The target was a NifU-like protein from Verrucomicrobiota.

Target sequence: MDTEIYQEIIFQHSRRPRNFGCLETATHSASGQNASCGDAIQVQLILEDNIIREITFYSSACAICTASASIMTSEVKGLAKAQALGVVLDFRKMVADGILSEKFPDHLKALRGIHQFPQRVKCATLPWETLAVALHSSPS

Starting binder: SEEAARRRRERLVEDYRSLFAVSLAAALGEGATPEQLRRLFANFRRIVGELDVTPAERRALDALVEEIRRHMRRVIAALQ

Folding the sequences together gives this model.
């Protein structure tokens, strides 16, 4: 177990989020909100040949949501749509129930502690739910 | 404005409190030893100490670090 690495991952993704910004040529987009805490996020992506070629997010959100979105975009870039949706399902189980799938990426395991804080689960899942909505949206 | 600065400062403290809490919960869930928990806190203190913040923000973060240090003493004592 390497708890310091997980801590560093969360802090890095919160302070210097990956893929933060807008994507003018996005083919798919969605917005999400957590009314309880005021978090808001937009996820934009280019889905070509069933592969997520590019993905960005823009948020006005707490550090947990920002770290989750940063990790999410980094992990799903390059995946097929079905693979990305599979990761969404696995992530939900981890933060809701603490359940780890076999071979779950270390970057995602960094967020496992959220299952101990039910009020924060929605902060962590908001980016992933927004991604799922974006992947099922119509191309713009 | 001074109100906007206060709100930003309060959000900064809550963000780092939450980030540490999540990392601590993950460590405890994986059976972290007292020594691993001491390193977890030391790493948090280093990260917070490296932040480029205003003097008021520095004072608020120092108070958070002390709050967490006392909490970690209790957590580690409970494991021993």

Every structure and binding change here was predicted by computer, not measured in the lab.

## Design 1

Owing to two binder replacements, Leu19 to Ser and Asn43 to Glu, the modelled complex weakened. On helix 1, Leu19 had nestled against the target's Ile10, Phe11, Ser14 and Ala63. The binder now sat differently, with serine meeting target Gln116 and Phe117, while position 43, on helix 2, lost its hydrogen bond to target Gln7. The starting binder remained the template, the best design so far.

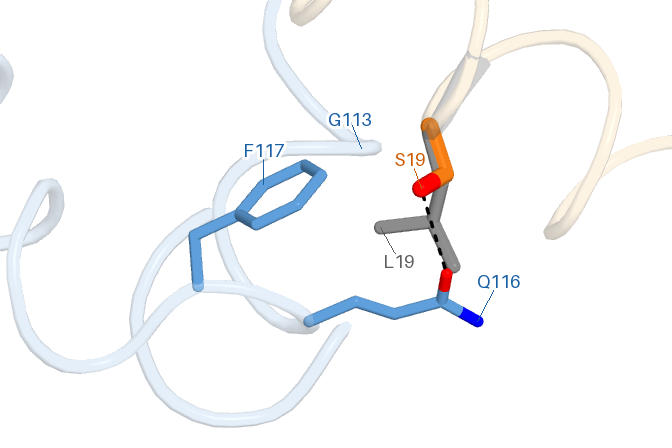
Leu19 to Ser near target Gln116 and Phe117, with the old binder overlaid on the new pose (old side chain gray, new orange, target blue). Dashes in these pictures mark polar contacts in a single prediction; the text follows the consensus of the predictions, so the two can differ.

## Design 2

According to the model, Leu19 to Phe with Gln36 to His likely diminished binding greatly. His36 reached target Thr3, but Phe19 touched only target Gln7 and Ile10, and several other contacts disappeared. Perhaps the ring was too bulky for leucine's niche. Neither replacement was kept.

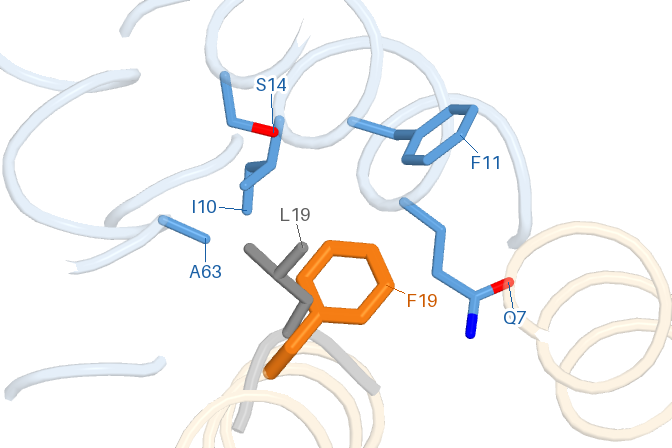
Leu19 to Phe among target Gln7, Ile10, Phe11, Ser14 and Ala63.

## Design 3

The variant with Arg39 to Lys and Phe44 to Tyr was dropped, with worse predicted binding. Both helix 2 replacements looked conservative, yet lysine lost the salt bridge to target Glu4, and position 44 traded packing against target Phe11 for a backbone hydrogen bond with Gln7.

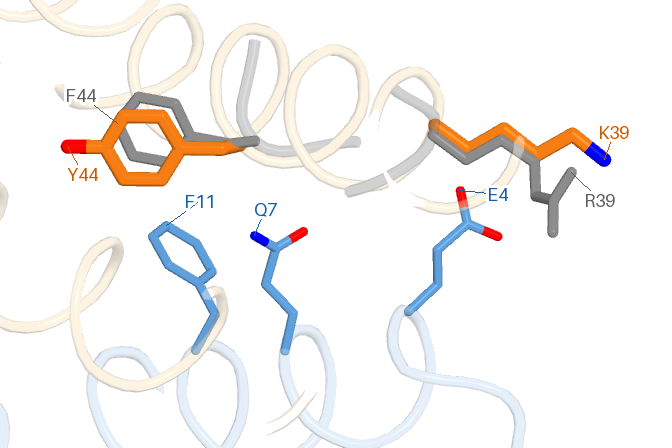
Phe44 to Tyr and Arg39 to Lys, with target Glu4, Gln7 and Phe11.

## Design 4

There was reason to expect that Asp15 to Ser with Leu19 to Val made binding weaker. Serine preserved the hydrogen bond to target Ala63's backbone, but valine retained only Ile10 of leucine's target partners, suggesting it was too short. The template stood.

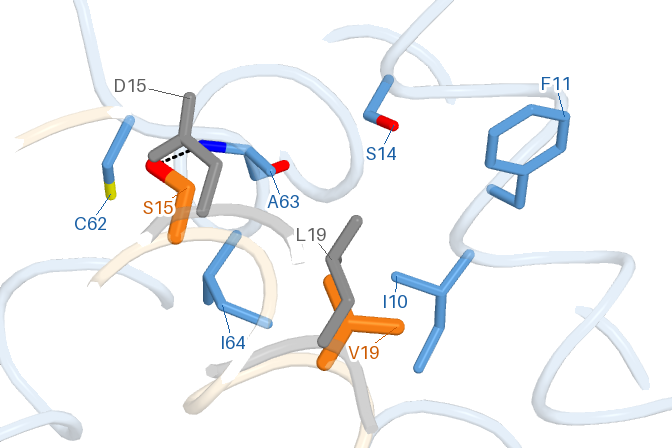
Leu19 to Val and Asp15 to Ser, near target Ile10, Phe11 and Ala63.

## Design 5

For Ser18 to Ala with Leu51 to Glu, predicted affinity improved, and both entered the template. Position 18 gave up a hydrogen bond to target Arg120. In a binder loop, Glu51 formed a salt bridge with target Arg15, where leucine had merely rested. That charge pairing may have helped, though neither replacement was tried alone.

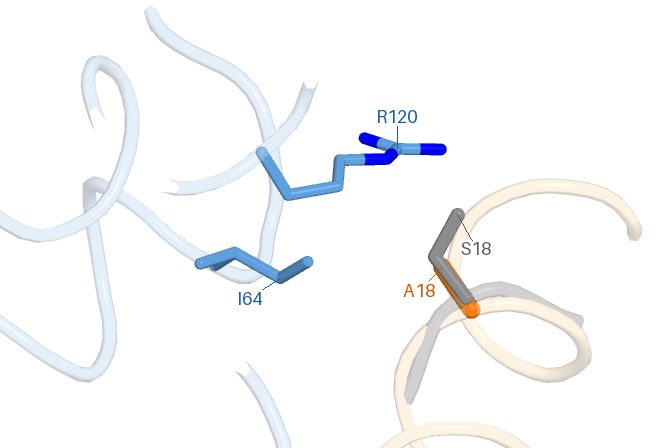
Ser18 to Ala beside target Ile64 and Arg120.

## Design 6

With Phe44 to Leu and Ile47 to Phe, the modelled complex strengthened. Both positions still touched target Phe11, and the larger Phe47 also covered Gln7 and Glu8, so the pair may have fitted this target helix better. Binder Glu30 and Glu50 gained salt bridges to target Arg112 and Arg15, respectively, while binder Ser23 lost its hydrogen bond. Both replacements were carried forward.

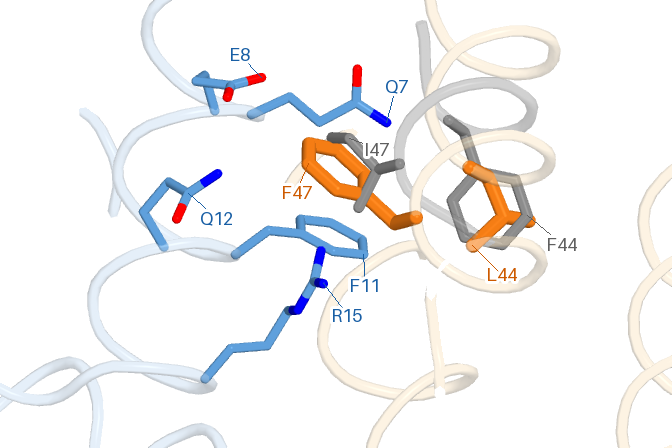
Ile47 to Phe and Phe44 to Leu, near target Gln7, Glu8 and Phe11.

## Design 7

The model suggested that Leu19 to Phe with Ala25 to Pro likely reduced binding sharply. Phe19 lost touch with target Ser14 and Ala63, and Pro25 with target Gly113 and Phe117. Proline, lacking a backbone amide hydrogen, may also have disturbed helix 1. Both were discarded.

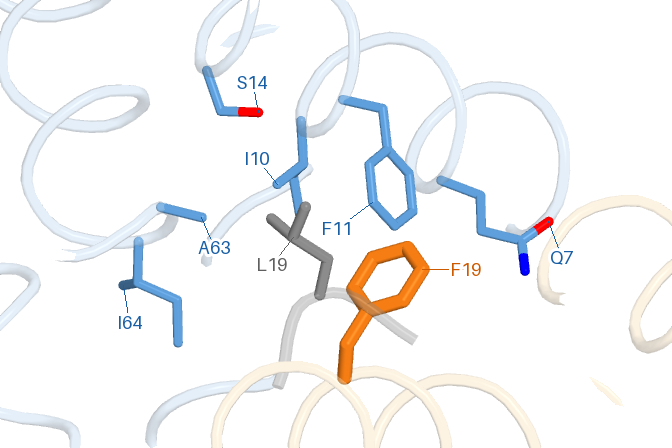
Leu19 to Phe amid target Gln7, Ile10, Phe11, Ser14 and Ala63.

## Design 8

The Ala26 to Asn variant was a keeper, predicted to bind better. Alanine, on helix 1, had only grazed target Gly113, whereas asparagine hydrogen-bonded to the backbone of both Ala110 and Gly113. Its amide probably supplied an anchor that a methyl group could not, outweighing the loss of binder Glu30's salt bridge.

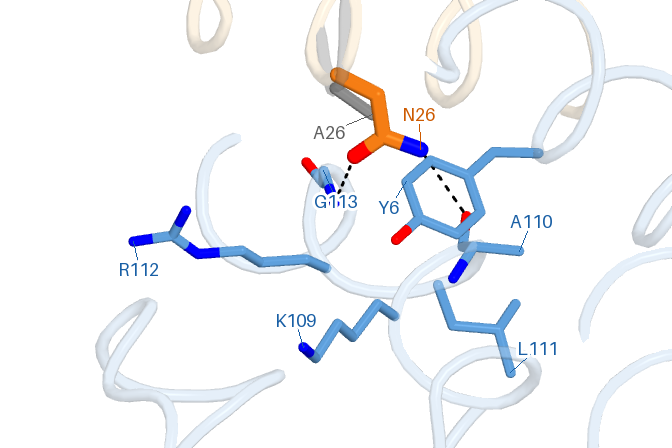
Ala26 to Asn beside target Tyr6 and Lys109 through Gly113.

## Design 9

Asp15 to His with Leu40 to Phe was expected to make binding far weaker. Phe40 kept the contacts with target Gln7 and added Thr3, but His15 lost the hydrogen bond to target Ala63's backbone. That loss, or crowding by either ring, could have been responsible. The template was unchanged.

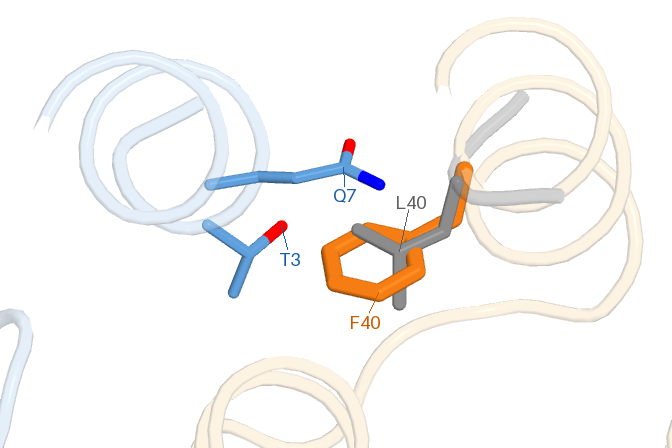
Leu40 to Phe with target Thr3 and Gln7.

## Design 10

For Glu30 to Lys, computed affinity stayed near the template's. Glutamate had scarcely met the target, while lysine formed a salt bridge with its Asp2 and lay against its Tyr6. Binder Val22, however, lost contact with target Ile10, possibly offsetting those gains. Glu30 stayed.

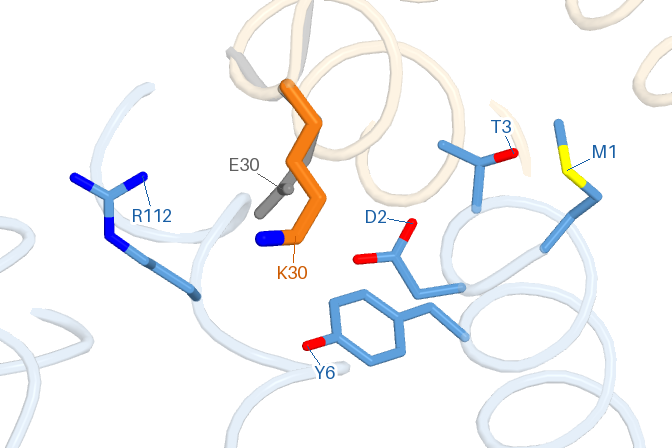
Glu30 to Lys near target Asp2, Tyr6 and Arg112.

## Design 11

After Ala18 to Leu, the modelled complex held about as before. Leucine touched the same target residues, Ile64 and Arg120, so extra bulk seemed tolerated but unrewarded. The template kept alanine.

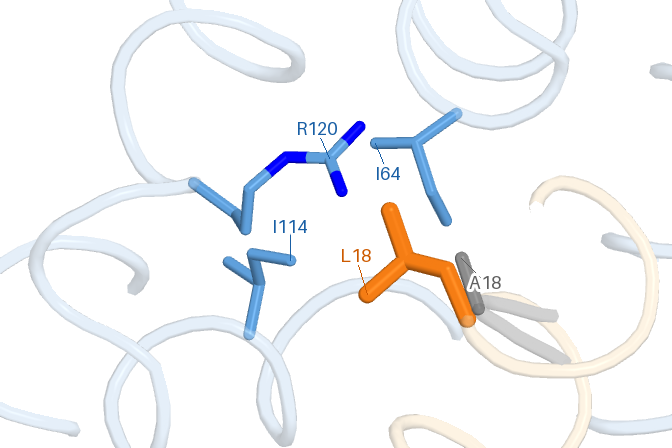
Ala18 to Leu among target Ile64, Ile114 and Arg120.

## Design 12

By the model's account, Asn26 to Asp with Leu44 to Ser likely diminished binding severely. Asp26 lost both target backbone partners, plausibly because its carboxylate cannot donate hydrogen bonds as an amide does. Ser44 bonded to target Gln7 but abandoned Phe11. Either replacement could have hurt, and neither was retained.

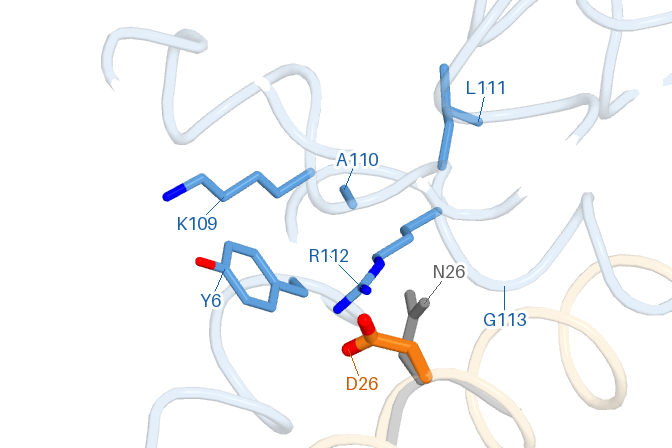
Asn26 to Asp beside target Tyr6 and Lys109 through Gly113.

## Design 13

The Gln36 to Met variant brought no clear predicted gain or loss. Glutamine had no lasting target contact, and methionine only brushed target Asp2, Thr3 and Glu4, suggesting a peripheral spot on helix 2. Gln36 remained.

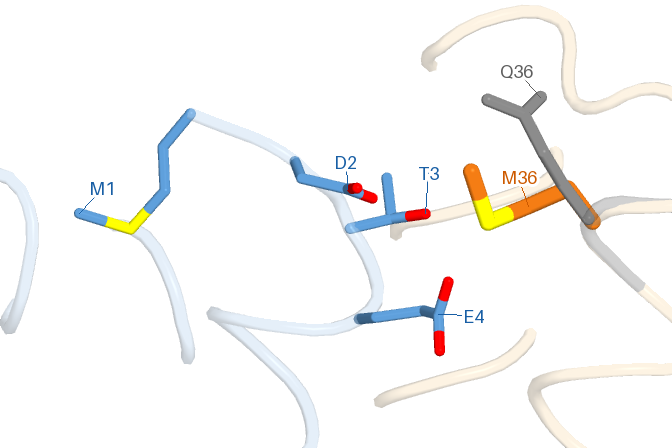
Gln36 to Met near target Met1 through Glu4.

## Design 14

There was reason to expect that Glu30 to Leu with Phe47 to His left binding much the same. Leu30 settled against target Thr3 and Tyr6. His47 lost target Gln7 but hydrogen-bonded to Glu8 and still offered Phe11 a ring. These effects may have balanced, and the template stood.

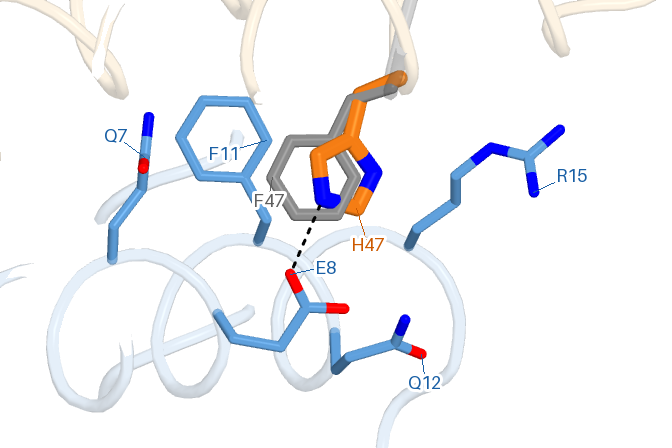
Phe47 to His alongside target Gln7, Glu8 and Phe11.

## Design 15

For Tyr16 to Phe with Ala21 to Glu, predicted affinity hardly departed from the template's. Phe16 kept target Phe11 and added Arg15, while Glu21 kept target Phe117 and added a salt bridge to Arg120. Contacts lost by binder Val22 and Glu50 perhaps cancelled any benefit. Neither replacement was adopted.

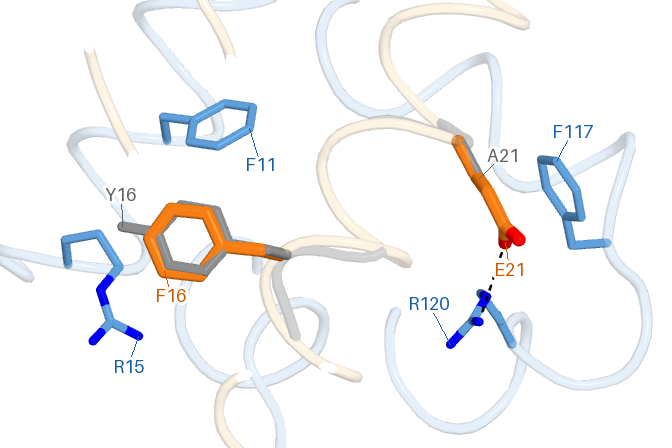
Tyr16 to Phe and Ala21 to Glu, with target Phe11, Arg15, Phe117 and Arg120.

## Design 16

With Ala21 to Ser and Glu50 to Asn, the modelled complex remained about as strong. Ser21 still touched target Phe117, while Asn50 surrendered the salt bridge to target Arg15, which therefore seemed dispensable here. The template was retained.

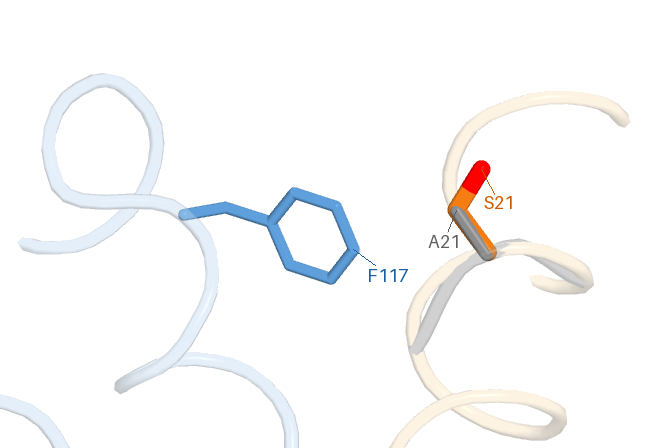
Ala21 to Ser beside target Phe117.

## What the predictions favored

The best overall was design 8, predicted to bind far better than the starting binder. It carried Ser18 to Ala, Ala26 to Asn, Phe44 to Leu, Ile47 to Phe and Leu51 to Glu, although Glu51's salt bridge was no longer evident.

Final binder: SEEAARRRRERLVEDYRALFAVSLANALGEGATPEQLRRLFANLRRFVGEEDVTPAERRALDALVEEIRRHMRRVIAALQ

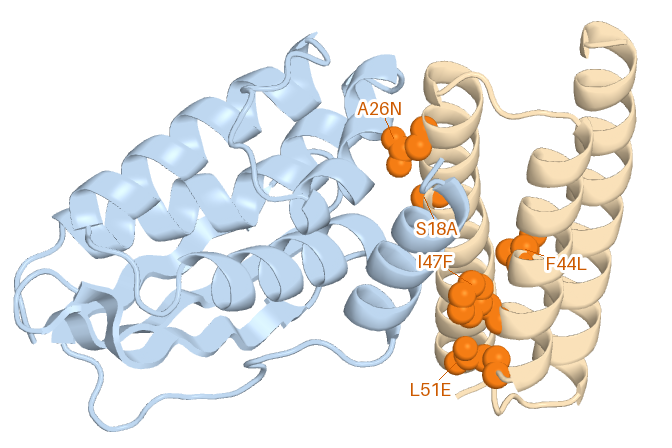
The final complex, with the target pale blue, the binder pale orange and the replaced side chains as orange spheres.

On binder helix 1, the predictions favored a medium-sized hydrophobic residue, Leu19, against target Ile10, Phe11 and Ala63, with compact Val22 and Ala25 facing target Gly113 and Phe117. They also favored polar side chains bonding to the target's backbone: Asp15 and especially Asn26, the only replacement that helped when tried alone.

On helix 2, they favored nonpolar Leu44 and aromatic Phe47 around target Phe11, Leu40 and Asn43 at target Gln7, and positively charged Arg39 and Arg46 opposite target Glu4 and Glu8.

Extra contacts from binder positions 21, 30 and 36 brought no evident benefit. Though the evidence came from paired replacements, the predictions argued against shrinking or enlarging Leu19, placing a hydroxyl at 44 or proline at 25, and sacrificing the hydrogen bonds that Asp15 and Asn26 made to the target's backbone.